Designing an antibody against a UPF0033 domain protein

This site posed a mixed chemical problem: exposed proline, valine, methionine and isoleucine lay among charged and polar groups, so a binder had to cover greasy surface without stranding an arginine or an aspartate. The target was a UPF0033 domain-containing protein from an unclassified Asticcacaulis, and the binder was an antibody Fv. All structures and binding effects here came from calculation, not experiment.

Target sequence: MKPILSTTDLTPPGEFTVVDARGHRCPVPTLILRRHMEAAQAGQGVILYANDPMAQIDVPHFCNQNNFVLVSSEAKDEMWIFTVARAMG

Starting Fv: VH: QVQLVQSGAEVKKPGSSVKVSCKASGYTFTDYVINWVRQAPGQGLEWMGEILPLYDTTYYNEKFKAKATITADKSTSTAYMELSSLRSEDTAVYYCARPLDYYITGMAYWGQGTTVTVSS VL: DIQMTQSPSSLSASVGDRVTITCRASQDIDDFLNWYQQKPGKAPKLLIYYASSLQSGVPSRFSGSGSGTDFTFTISSLQPEDIATYFCQQSYSLSQTFGGGTKVEIK

Predicted complex (target, then binder):
């Protein structure tokens, strides 16, 4: 029997669109993010790739201003991977 | 008010190095990138690179990647740029600059510039 | 890198004249274009961001327009204190670049 985990804070399976915004200077990554988030339903979102160092400030700030959930922020190979979701309700 | 104050003019010999400082005040130092821009005598402006002090993350113009090393010291709110293996072509005024605000990358706040002269 | 072609490289005009400077980007940069003024011995001063947004404290005789690849900077009525070199700069790509500059002088 698999252990019961507290997974209510994890993003449930939903459609996340992968968007590559590397090579762009902020705020271009957040504008691309906004465009895709406008099309997203509750619980859906975007996995955003960016490599402008300023994205580490601008993306969380953008999520805060728009009440989007910043699910995760990961550093990998001189870039950042932001997982952003619409709130469930 | 936002201020960026740079170290004084330097006269250097070819082959040496120089470290230019840019002390920031009037804002939260870790919230904004610091850019470095050079201007050779009688020439235009070239962007050299940037640093986000919060995480010590940098991005360089490929042209200057082997020449410049950009760092920051959060405890003194100071950014640095070190130029290595100086040549006469490195003679220029070097500026630090900060973007206007979140999402607005126009460089609104500039240091006064540091003249580096490389001569034999 | 995105090449910024600025023209003219220099111009001479009378007080009160309308002055126009152009910048062309080698690729579409939307409206991520800035204009700077630089006086001799001084750091550049931001005048316009997002192609057309006037920075606080900048006189209304300065304006900018354009999007995509073609951009225009205008001084509607040149004043003596406007003697300077003007630069455009794209901030669309991570590796930002400046135009070659336009030196503006009074006849």

Binder residues carry HC (heavy chain) or LC (light chain), and unlabelled residues belong to the target. Numbering is sequential along each chain. At the start, the HC loops mainly covered P53 to Q65, the LC loops covered G23 to L31, and both chains reached R25.

1. Swapping Y to L at HC position 55, in CDR-H2, sharply decreased predicted affinity relative to the starting design. The tyrosine had rested against Q56, whereas the mutant could not be placed reliably on the target. A flat ring may suit that glutamine better than a branched aliphatic chain.

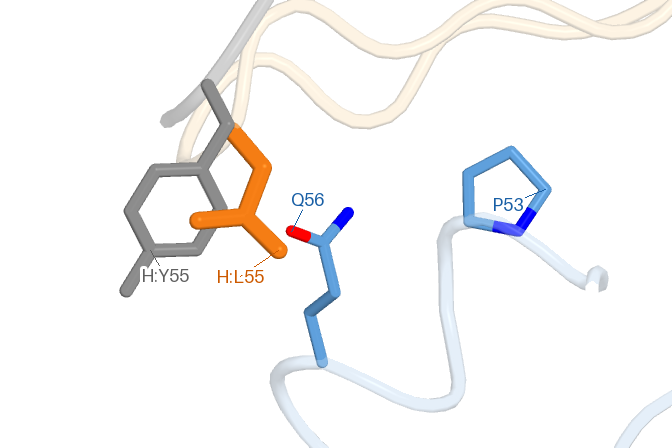
HC Y to L at position 55 near P53 and Q56, overlaid on the earlier pose, with the old side chain gray, the new one orange and target residues blue. In every panel, a dashed line is a polar contact in that particular model; the text follows the consensus of the predictions, so the two can differ.

2. This mutant combined L to A at HC 54, Y to L at HC 55, T to I at HC 105 and Y to L at LC 92, and it ranked far lower. HC L54 had grazed I57, HC T105 had met R25, and LC Y92 had covered H24 and V28. No dependable pose emerged. The HC 55 swap had been damaging alone, so the others could not be judged.

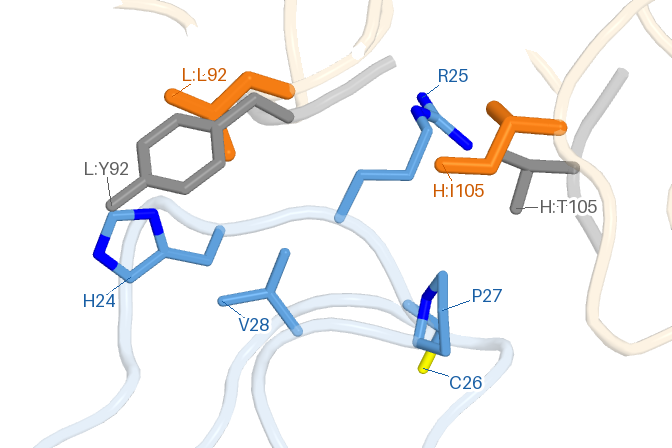
LC Y to L at position 92 and HC T to I at 105, beside target residues H24 to V28.

3. Together, N to E at HC 35, F to M at LC 32, L to D at LC 94 and Q to D at LC 96 were expected to hurt badly. The original residues had all contacted R25 except LC F32, which covered P27, V28 and L31. The new pose was too uncertain to read. Possibly the added acids crowded one another and D52, which LC L94 had touched.

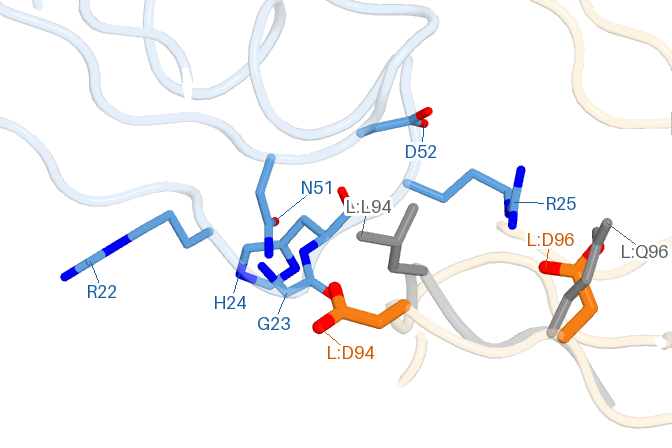
LC L to D at position 94 and Q to D at 96, overlaid on the earlier pose near R25, N51 and D52.

4. With S to W at LC 93, in CDR-L3, predicted affinity increased, and this mutant became the running best. The serine had hydrogen-bonded to R25 through its backbone, while the tryptophan lay against H24 instead. A broad indole beside the histidine ring plausibly outweighed the lost bond.

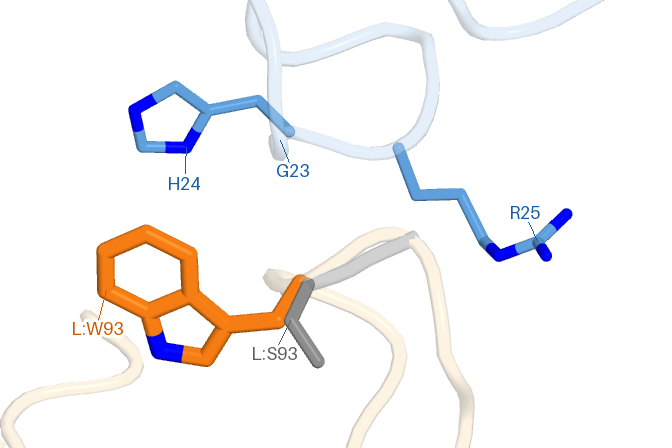
LC S to W at position 93, with G23, H24 and R25.

5. Changing Y to V at HC 55 ranked far below the running best. Valine still reached Q56, but HC T57 lost its hydrogen bond to Q56 and HC Y103 left D58. As with leucine, the result suggested that the ring supported the surrounding interface in a way an aliphatic chain did not.

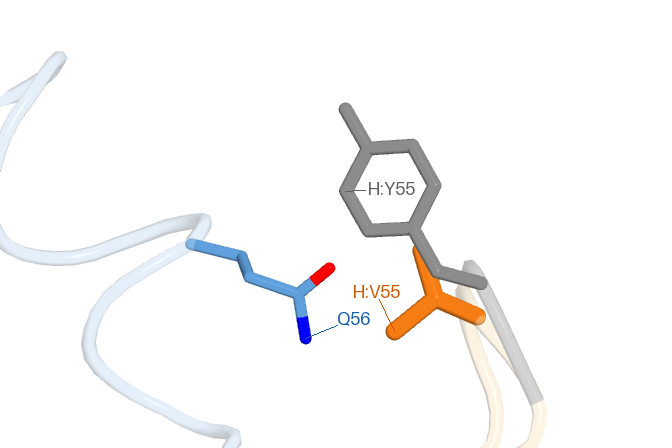
HC Y to V at position 55, beside Q56.

6. Predicted affinity fell steeply with D to E at HC 31, Y to F at LC 50, Y to N at LC 92 and L to G at LC 94. The first two positions had touched the target only lightly. The latter two had made backbone hydrogen bonds to R25 and G23 and covered the surface nearby. Shrinking both may have loosened CDR-L3, but no trustworthy pose was available to show it.

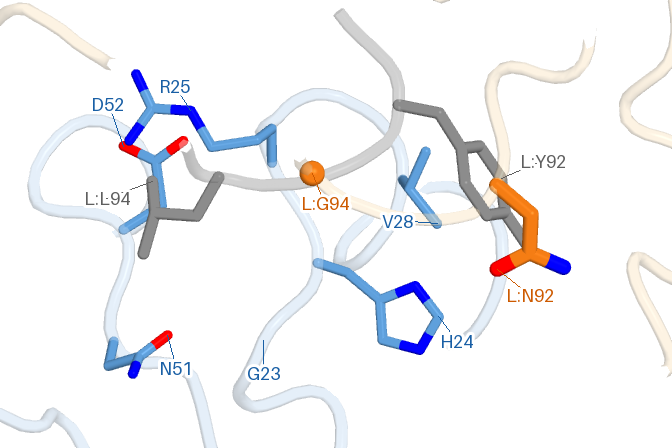
LC L to G at position 94 and Y to N at 92, with G23 to R25, V28, N51 and D52.

7. The single swap of F to G at LC 32, in CDR-L1, was expected to hurt greatly. Phenylalanine had covered P27, V28 and L31. Glycine kept no consistent contact, and LC L94 also lost its packing against R25. Leaving that hydrophobic patch bare was the likely cost.

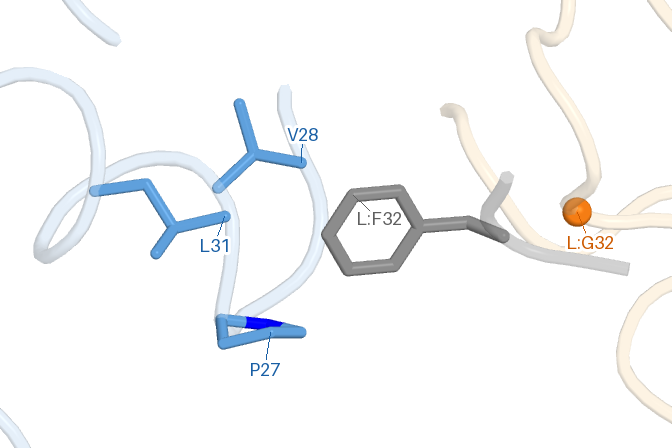
LC F to G at position 32, facing P27, V28 and L31.

8. A mutant carrying D to M at HC 31, V to Y at HC 33, E to V at HC 50 and L to S at LC 94 ranked lower. HC M31 met M54 and HC Y33 hydrogen-bonded to D52, but the HC 50 salt bridge to R25 vanished and LC S94 no longer covered N51 and D52. The binder shifted, pulling HC L52 off P53 and I57. The gains apparently fell short of the losses.

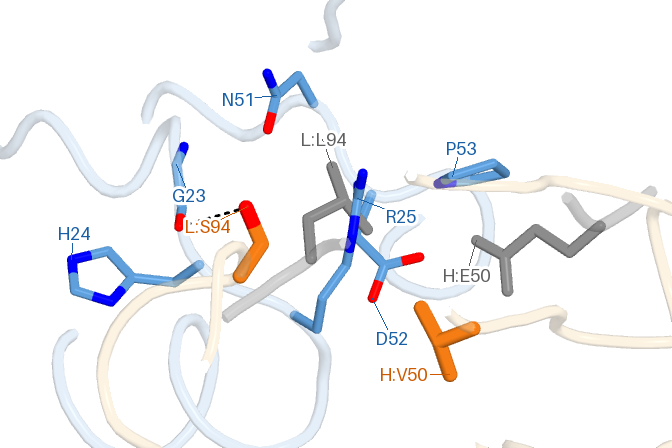
LC L to S at position 94 and HC E to V at 50, with G23 to R25 and N51 to P53.

9. Combining E to V at HC 50, T to D at HC 57, Y to R at LC 92 and Q to N at LC 96 greatly decreased predicted affinity. The swaps removed the acid paired with R25, replaced the threonine that met Q56 and W80, and put a positive charge near R25. Any might have contributed, and the pose was unresolved.

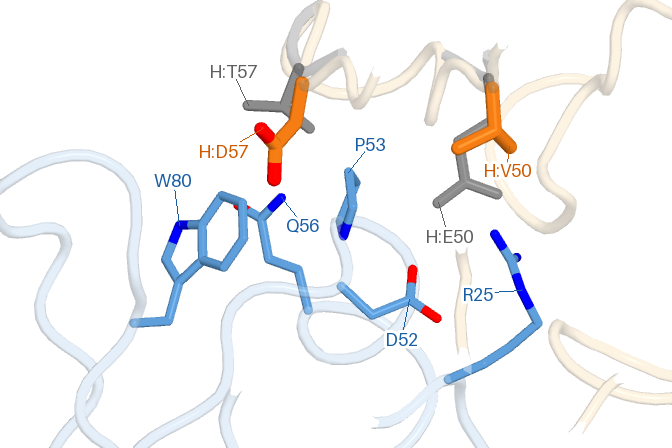
HC T to D at position 57 and E to V at 50, overlaid on the earlier pose near R25, D52, Q56 and W80.

10. Replacing Y with N at HC 102, in CDR-H3, ranked much lower. Tyrosine had spanned M54, I57 and H61, whereas asparagine reached only M54. A short polar group was probably a poor cover for this helical surface.

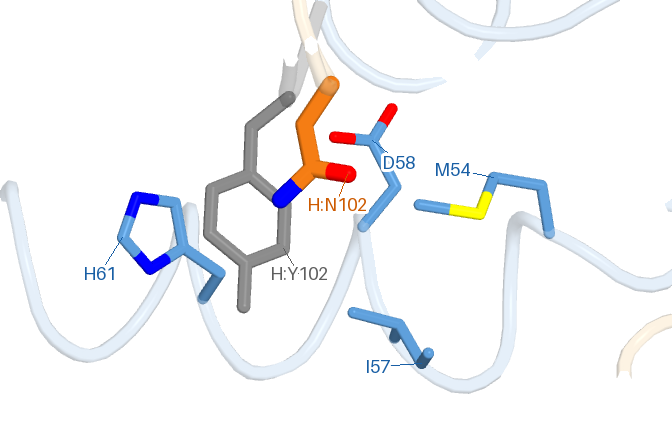
HC Y to N at position 102, with M54, I57, D58 and H61.

11. Swapping Y to V at HC 32, Y to F at HC 103, T to I at HC 105 and S to L at LC 91 was expected to hurt. In a shifted pose, HC V32 lost a light touch on M54, and HC F103 gave up D58 and a hydrogen bond to the F62 backbone while gaining T30. HC I105 moved from R25 to P27 and L31, and the LC L91 backbone bonded to R25. No single swap could be blamed.

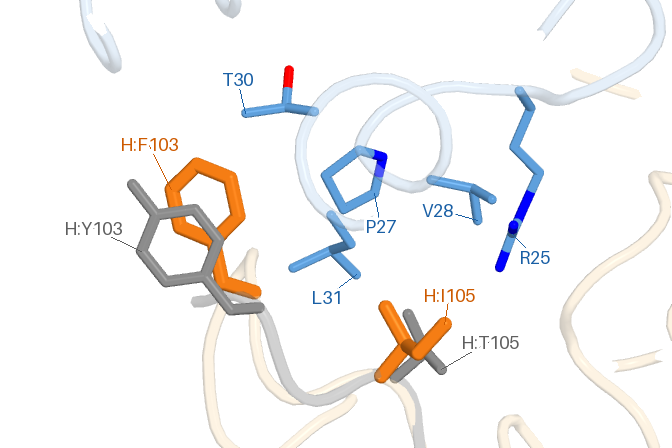
HC Y to F at position 103 and T to I at 105 near R25, P27, T30 and L31, with the old binder overlaid on the new pose.

12. Predicted affinity decreased with Y to Q at LC 92. Glutamine kept V28 and the backbone hydrogen bond to R25 but lost H24. LC W93 gained G23, while HC Y103 lost D58. The ring against H24 seemed to matter even with the backbone bond intact.

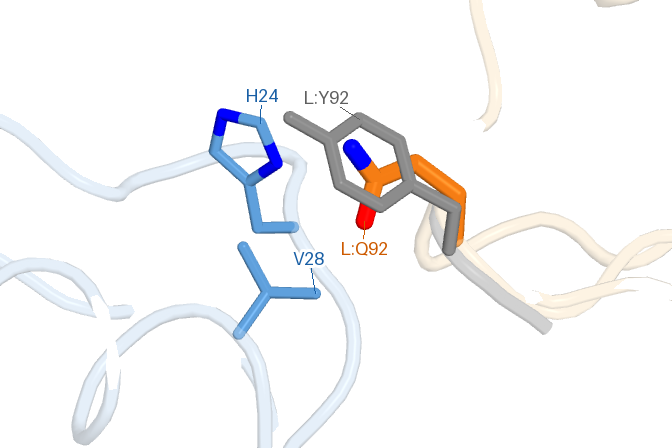
LC Y to Q at position 92, with H24 and V28.

13. The set of L to F at HC 52, T to W at HC 58, Y to W at HC 102 and L to I at LC 94 ranked far lower. HC L52 had nestled among P53, M54, Q56 and I57, and HC T58 had only brushed P53. Extra bulk there or at HC 102, or altered branching at LC 94, may have spoiled the fit, but the uncertain pose left this open.

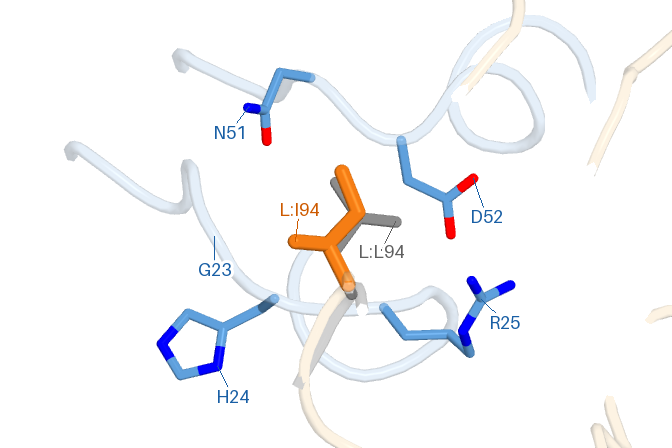
LC L to I at position 94, overlaid on the earlier pose near G23 to R25, N51 and D52.

14. Swaps of Y to F at HC 55, HC 103 and LC 92, with Q to D at LC 96, were expected to help, and this mutant became the running best. HC F55 stayed against Q56, and LC F92 kept H24 and V28 while adding a backbone hydrogen bond to H24. HC F103 lost the bond to F62 but lay against P27, D58, H61, F62 and Q65. LC D96 formed a salt bridge with R25. Credit could not be divided, though the hydroxyls appeared dispensable in this combination.

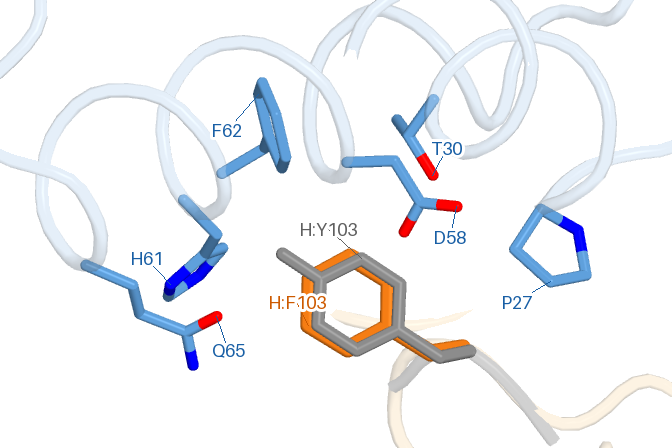
HC Y to F at position 103, with P27, T30, D58, H61, F62 and Q65.

15. With T to D at HC 105, the mutant ranked higher and became the running best. Like threonine, aspartate lay against R25, without forming a salt bridge. HC E50 gained P53 and the HC F103 backbone bonded to D58, but LC D96 and HC N35 lost their contacts with R25. Negative charge near the arginine may have helped, although the contacts did not clearly explain the gain.

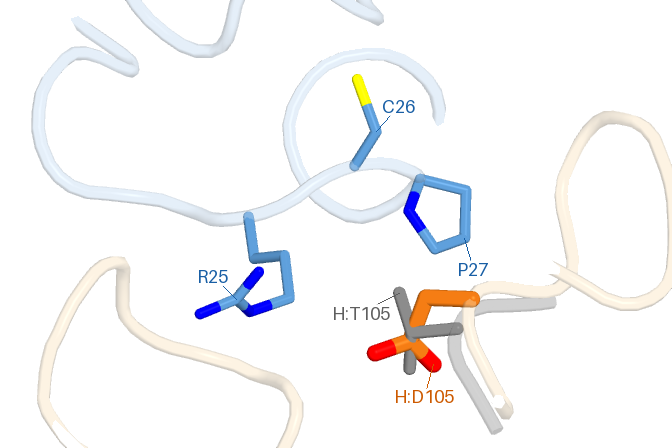
HC T to D at position 105, with R25, C26 and P27.

That mutant was the overall best. It carried HC F55, F103 and D105 with LC F92, W93 and D96, had a confidently modelled interface, and ranked far above the start.

Final Fv: VH: QVQLVQSGAEVKKPGSSVKVSCKASGYTFTDYVINWVRQAPGQGLEWMGEILPLFDTTYYNEKFKAKATITADKSTSTAYMELSSLRSEDTAVYYCARPLDYFIDGMAYWGQGTTVTVSS VL: DIQMTQSPSSLSASVGDRVTITCRASQDIDDFLNWYQQKPGKAPKLLIYYASSLQSGVPSRFSGSGSGTDFTFTISSLQPEDIATYFCQQSFWLSDTFGGGTKVEIK

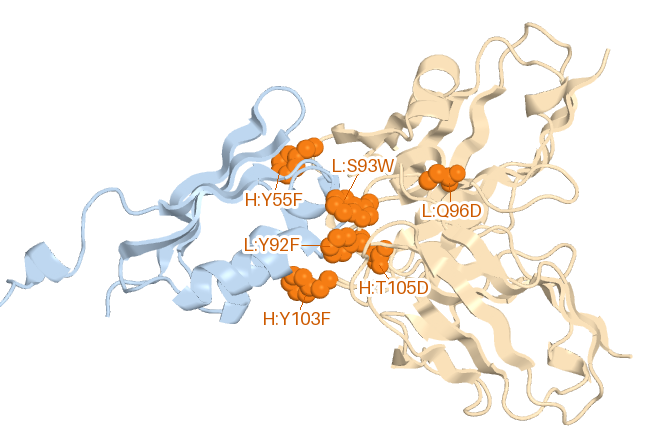
The final complex, with the target pale blue, the binder pale orange and side chains that differ from the start as orange spheres.

Overall, the predictions favored aromatic cover around an acidic setting for R25. Rings suited LC 32 over P27, V28 and L31, LC 92 and 93 at H24, HC 55 against Q56, and HC 102 and 103 along the helix bearing I57 and H61. Near R25, they favored aspartate at HC 105 and retained the HC E50 salt bridge. HC E50, HC L52, HC T57 and LC L94 also carried the interface, though each was changed only alongside other swaps. The clearest thing to avoid was trading the ring at HC 55, HC 102, LC 32 or LC 92 for a smaller aliphatic or polar residue.